Side-chain substitutions in an antibody Fv against an archaeal DUF5611 protein

The target is a DUF5611 domain-containing protein from Archaea: MDYSFKRGFKPDMERIRKVLEEEFPAEIKELDGMLSLSFGALKSIQVSINNKKLNVTTESYSDAKDDQILDTNKRFRNFLEKATGYTAKQRLQMAKKEVSKESKGS

The starting Fv, with heavy (H:) and light (L:) chains each numbered sequentially: VH: QVQLVQSGAEVKKPGASVKVSCKASGYTFTKYEMNWVRQAPRQGLEWMGMINPRSGQTRYAQKFKDRVTMTRDTSTSTVYMELSSLRSEDTAVYYCARLPVSDRRGDSGYWGQGTLVTVSS VL: DIVMTQTPLSLSVTPGQPASISCRSSESLRFSKRSSLLYWYLHKPGQPPQLLIYLGSNRASGVPDRFSGSGSGTDFTLKISRVEAEDVGVYYCMQDLGFPVTFGGGTKVEIK

Every structure and outcome here is a computational prediction, and none comes from a measurement.

Problem 1. Does leucine in place of H:Arg59, with lysine in place of H:Asp103, improve predicted binding?

Solution. No, predicted binding is worse, and the starting design remains the parent sequence. In CDR-H3, H:Asp103 pairs backbones with target Glu30, rests against target Leu31 and hydrogen-bonds to the backbone of target Asp32, despite their like charges. H:Arg59 in CDR-H2 only grazes the target. The variant cannot be placed reliably, but the aspartate seems the costlier loss.

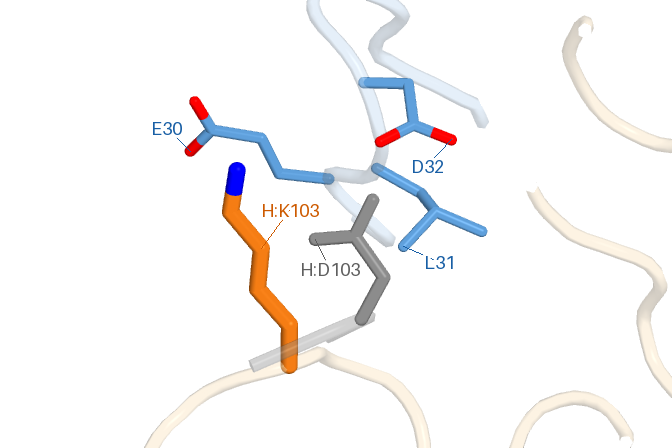
Lysine (orange) in place of H:Asp103 (gray), with target Glu30, Leu31 and Asp32 (blue). Here and below, any dashes link polar atoms that lie close in one sampled model; a bond that most other predictions lack is treated as absent in the text.

Problem 2. Would glycine in place of H:Ser102 and phenylalanine in place of H:Arg104 likely compromise the binder's hold?

Solution. Yes, a weaker hold is expected, so neither is kept. Both original CDR-H3 residues skim target Glu30. The new contacts are uncertain, though a floppier loop or the loss of positive charge near that glutamate could be responsible.

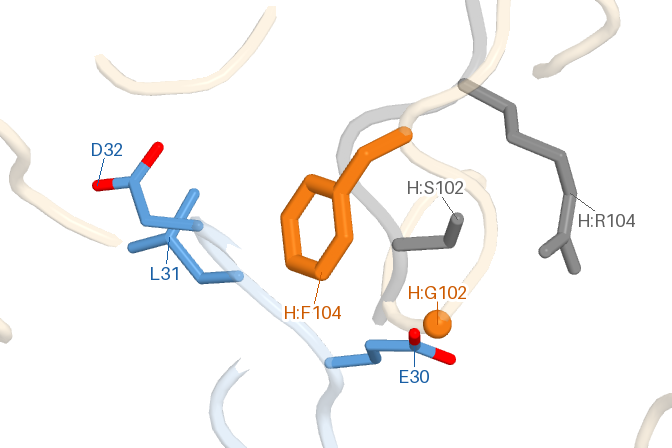
Glycine in place of H:Ser102 and phenylalanine in place of H:Arg104, with target Glu30, Leu31 and Asp32.

Problem 3. What are tyrosines in place of H:Glu33 and L:Phe31 predicted to do to the interaction?

Solution. Nothing notable; the modelled interaction holds, and the parent sequence stays. In CDR-H1, H:Tyr33 removes a negative charge beside target Glu27 and hydrogen-bonds to the backbone of target Ser38. In CDR-L1, L:Tyr31 trades packing against target Ser36 for a bond to the backbone of target Met34. CDR-H2 loses contacts with target Phe24 and Pro25, so gains and losses may cancel.

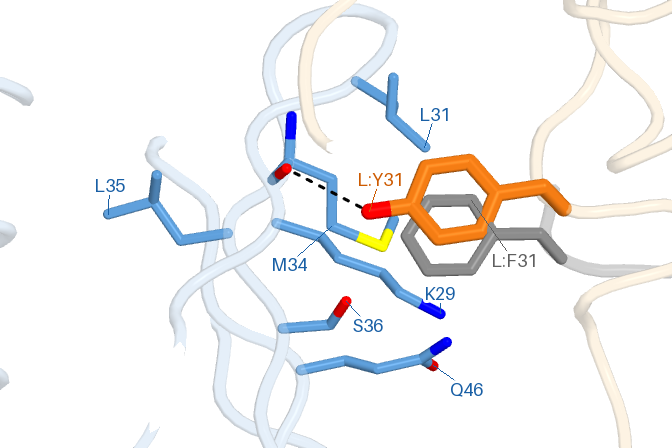
Tyrosine in place of L:Phe31, with target Leu31, Met34 and Ser36.

Problem 4. Does predicted binding survive valine in place of L:Ser35 and asparagine in place of L:Gly98 intact?

Solution. Yes, and it is predicted to improve, so both enter the parent sequence. L:Ser35 hydrogen-bonds to target Asp32, whereas valine packs against it, as neighbouring L:Arg34 now does too. L:Asn98 in CDR-L3 just reaches target Lys43, where glycine has no steady contact. A snugger CDR-L1 may explain the gain, but neither substitution is tested alone.

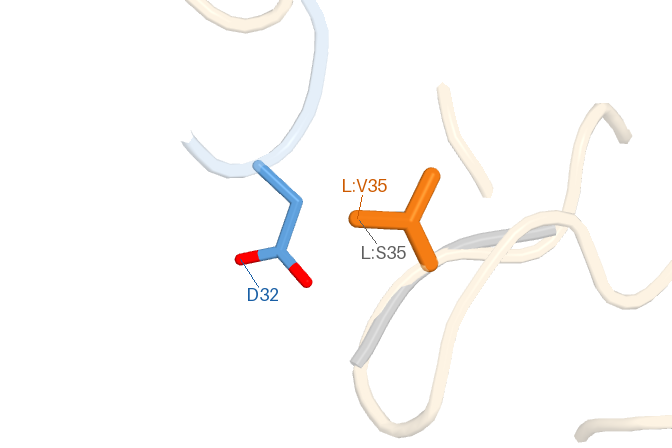
Valine in place of L:Ser35, with target Asp32.

Problem 5. Do prolines in place of H:Glu33 and L:Val35 improve predicted binding?

Solution. No, computed binding is far worse, and both are dropped. In the parent sequence, the backbone of H:Glu33 hydrogen-bonds to target Glu27, and L:Val35 lies against target Asp32. No dependable complex emerges. Proline lacks an amide hydrogen and restricts the backbone, so it could disturb either loop.

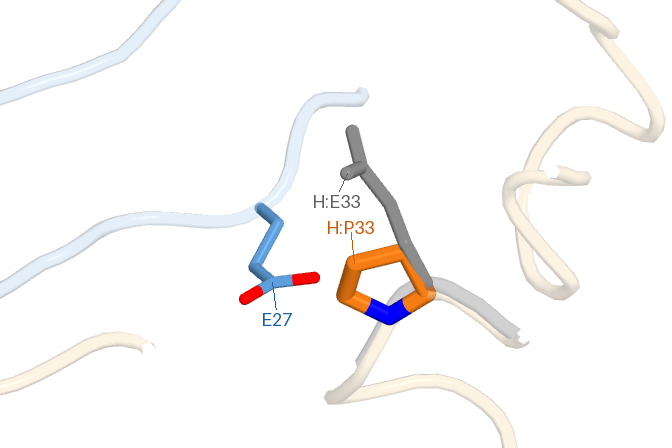
Proline in place of H:Glu33, overlaid on the parent sequence's pose, with target Glu27.

Problem 6. Would tyrosines in place of H:Val101 and L:Val35 likely compromise the hold on the target?

Solution. Yes, the predicted hold weakens greatly, and both valines stay. H:Val101 nestles against target Glu27 and Lys29 while pairing backbones with target Glu30; L:Val35 meets target Asp32. The variant's position is unresolved, but aromatic rings may be too bulky at one or both sites.

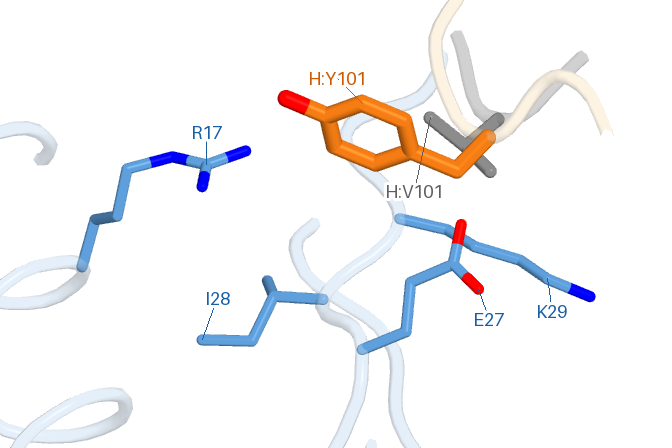
Tyrosine in place of H:Val101, with target Arg17, Glu27, Ile28 and Lys29.

Problem 7. What do leucine in place of H:Tyr32 and lysine in place of H:Arg54 do to the modelled interaction?

Solution. They are predicted to loosen it and are set aside. Leucine in CDR-H1 packs against target Glu27, which tyrosine only brushes. Lysine in CDR-H2 keeps arginine's contact with target Pro25 but loses its hydrogen bond to the backbone of target Glu21. These mixed changes do not clearly explain the decline.

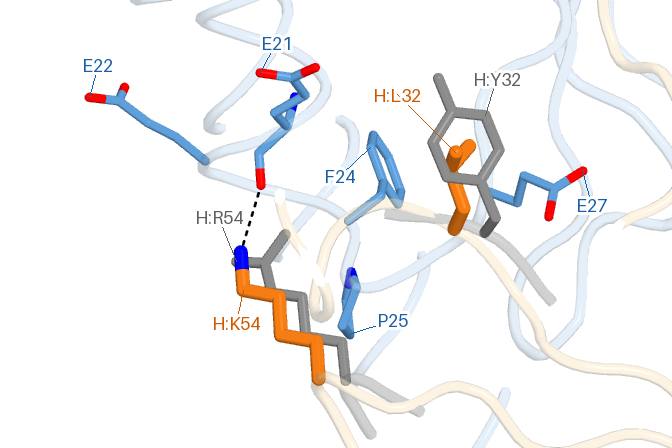
Leucine in place of H:Tyr32 and lysine in place of H:Arg54, with target Glu21, Pro25 and Glu27.

Problem 8. Does predicted binding survive proline in place of H:Asp103 and tyrosine in place of L:Ala60 intact?

Solution. No, it is expected to weaken sharply, so the parent sequence stands. L:Ala60 in CDR-L2 has no lasting target contact, whereas H:Asp103 shares a backbone hydrogen bond with target Glu30. Proline could break that pairing, although there is no trustworthy structure to confirm it.

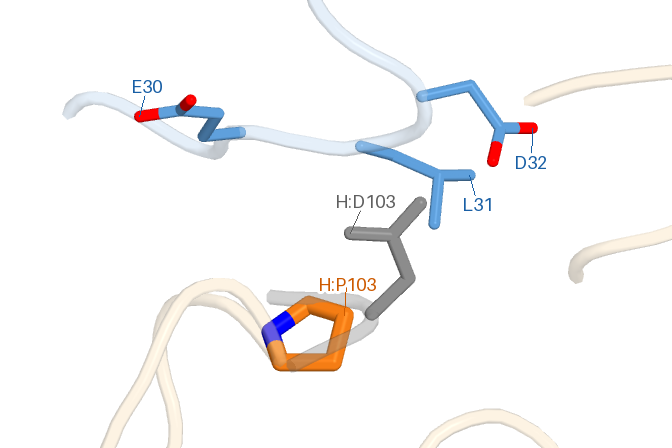
Proline in place of H:Asp103, with target Glu30, Leu31 and Asp32.

Problem 9. Does aspartate in place of H:Ser102, with threonine in place of L:Arg34, improve predicted binding?

Solution. No, modelled binding is much worse, and neither carries forward. H:Ser102 borders target Glu30, and L:Arg34 leans on target Asp32. The new arrangement is uncertain, but both substitutions make the binder more negative beside acidic residues, which suggests repulsion.

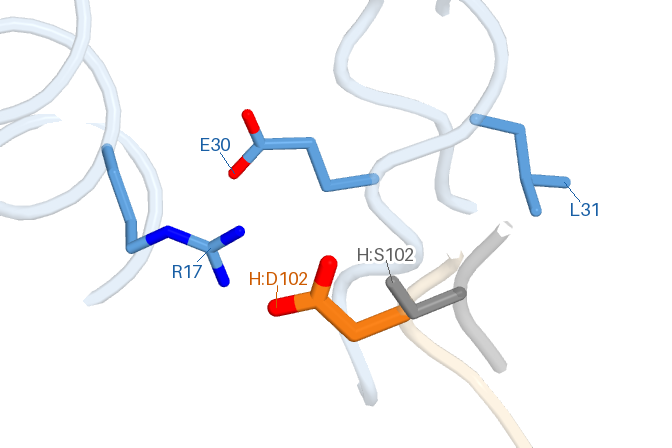
Aspartate in place of H:Ser102, with target Arg17, Glu30 and Leu31.

Problem 10. Would valine in place of L:Phe31 and asparagine in place of L:Ser32 likely compromise the binder's hold?

Solution. Yes, a far weaker hold is predicted, and both are discarded. L:Phe31 spans target Leu31, Met34, Ser36 and Gln46, while L:Ser32 hydrogen-bonds to target Asp32. The variant has no reliable placement. Valine is probably too small to cover this partly hydrophobic patch, and asparagine may fit poorly where serine sits.

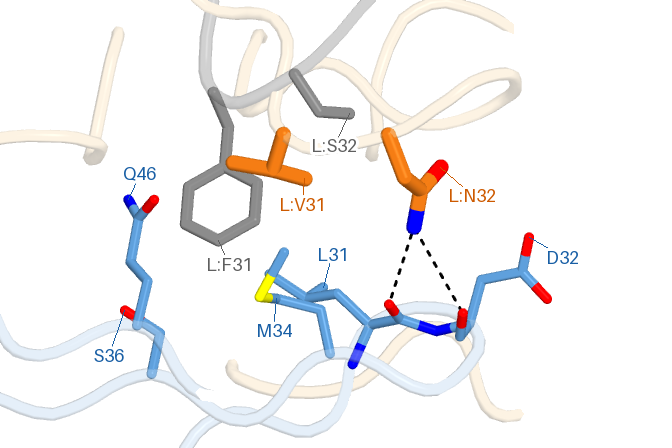
Valine in place of L:Phe31 and asparagine in place of L:Ser32, with target Leu31, Asp32 and Met34.

Problem 11. What are aspartate in place of H:Tyr32 and asparagine in place of H:Asp103 expected to do to the interaction?

Solution. They greatly loosen the computed interaction, so the parent sequence is retained. The new contacts cannot be read with confidence. H:Asp32 might repel target Glu27, which the tyrosine skims. Asparagine, though similar in shape to aspartate, might not reproduce its bond to the backbone of target Asp32.

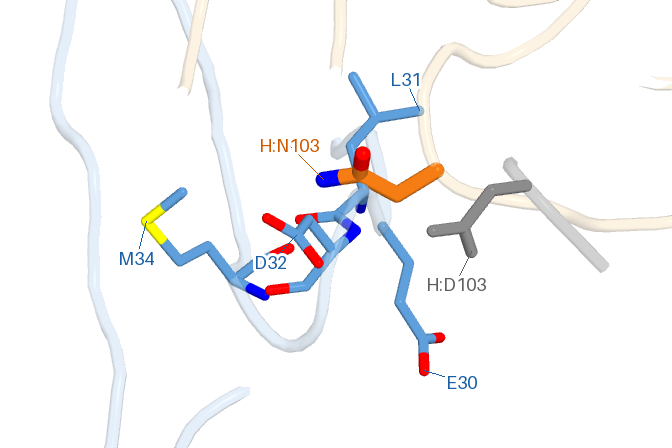
Asparagine in place of H:Asp103, overlaid on the parent sequence's pose, with target Glu30, Leu31 and Asp32.

Problem 12. Does predicted binding survive leucine in place of H:Val101 and arginine in place of H:Ser102 intact?

Solution. No, predicted binding falls steeply, and neither is adopted. The original residues lie where CDR-H3 pairs with the backbone of target Glu30. Longer side chains may push the backbones apart, though the variant yields no convincing complex to inspect.

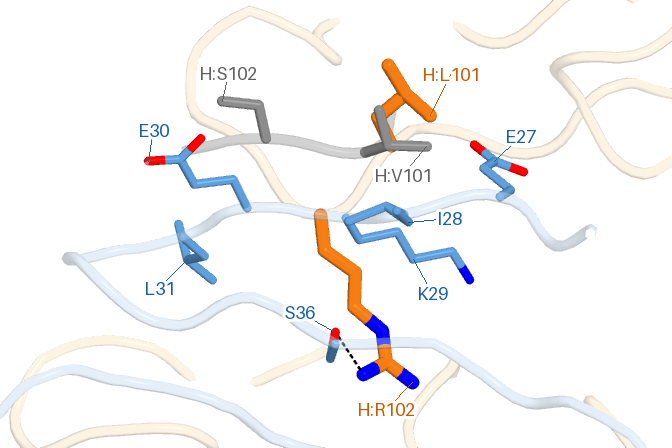
Leucine in place of H:Val101 and arginine in place of H:Ser102, with target Glu27 through Leu31.

Problem 13. Does asparagine in place of H:Glu33, with glutamine in place of H:Arg54, improve predicted binding?

Solution. Yes, computed binding improves, and this variant becomes the parent sequence. H:Asn33 keeps the packing and backbone bond to target Glu27, and exchanges a like-charge encounter for a hydrogen bond. H:Gln54 still rests on target Pro25, without arginine's bond to target Glu21. Relief of repulsion is a plausible reason, though the gain belongs to the pair.

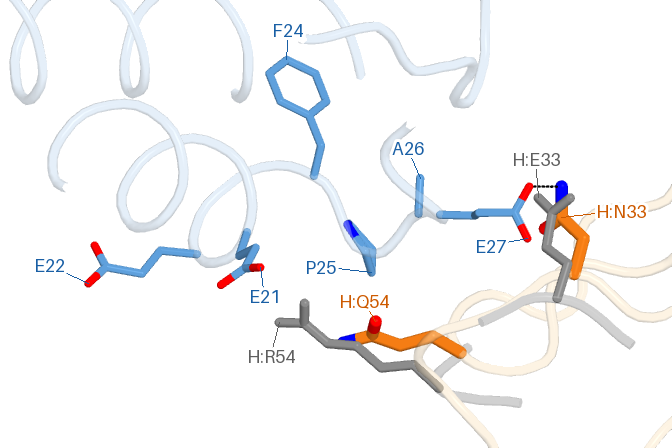
Asparagine in place of H:Glu33 and glutamine in place of H:Arg54, with target Glu21, Pro25 and Glu27.

Problem 14. Would isoleucine in place of H:Arg59 and tryptophan in place of L:Phe99 likely compromise the hold on the target?

Solution. Unlikely; the hold is predicted to tighten, and both join the parent sequence. Tryptophan in CDR-L3 packs against target Ser38, whereas phenylalanine makes no steady contact. Isoleucine gives up the packing and hydrogen bond that arginine now makes with target Tyr61, and H:Asn33 loses its side-chain bond to target Glu27. The larger ring's reach may outweigh these losses.

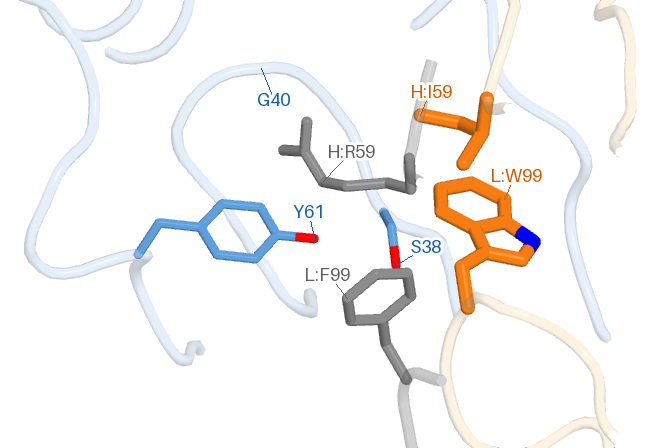
Isoleucine in place of H:Arg59 and tryptophan in place of L:Phe99, with target Ser38, Gly40 and Tyr61.

Problem 15. What do glycines in place of H:Gln54 and L:Asp96 do to the modelled interaction?

Solution. They are predicted to loosen it severely, and neither is kept. The salt bridge from L:Asp96 in CDR-L3 to target Lys29 disappears, H:Gly54 scarcely reaches target Pro25, and L:Phe31 loses target Gln46. Hydrogen bonds gained from H:Asn33 to target Glu27 and from H:Gln57 to target Gly40 apparently cannot compensate.

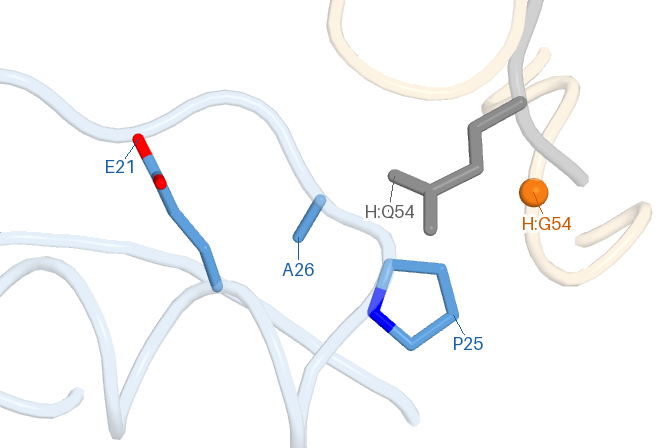
Glycine in place of H:Gln54, with target Glu21, Pro25 and Ala26.

The best design overall is variant 14, predicted to bind far better than the start: VH: QVQLVQSGAEVKKPGASVKVSCKASGYTFTKYNMNWVRQAPRQGLEWMGMINPQSGQTIYAQKFKDRVTMTRDTSTSTVYMELSSLRSEDTAVYYCARLPVSDRRGDSGYWGQGTLVTVSS VL: DIVMTQTPLSLSVTPGQPASISCRSSESLRFSKRVSLLYWYLHKPGQPPQLLIYLGSNRASGVPDRFSGSGSGTDFTLKISRVEAEDVGVYYCMQDLNWPVTFGGGTKVEIK

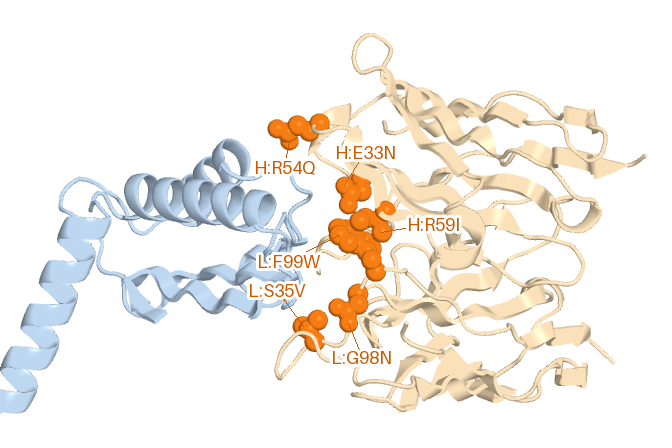
The final complex, with the target pale blue, the binder pale orange and side chains that differ from the start as orange spheres.

The predictions favor a binder whose CDR-H3 pairs with the backbone of target Glu30, using compact H:Val101, small H:Ser102 and H:Asp103. They favor hydrophobic cover for target Leu31 from aromatic L:Phe31, L:Leu37 and L:Leu55, with small L:Ser32 and L:Val35 against target Asp32. Opposite charges meet in the final model: L:Asp96 with target Lys29, H:Lys31 with target Glu21, H:Arg104 with target Glu30, and L:Arg34 with target Asp32. Neutral H:Asn33 suits target Glu27, H:Gln54 is long enough to rest on target Pro25, and the large ring of L:Trp99 reaches target Ser38.

The predictions disfavor prolines or glycines at the contacts tested, larger side chains at H:Val101, replacement of H:Asp103, a small residue at L:Phe31, and added negative charge near target Glu27, Glu30 or Asp32. Because every variant pairs two substitutions, each single-position preference remains an inference.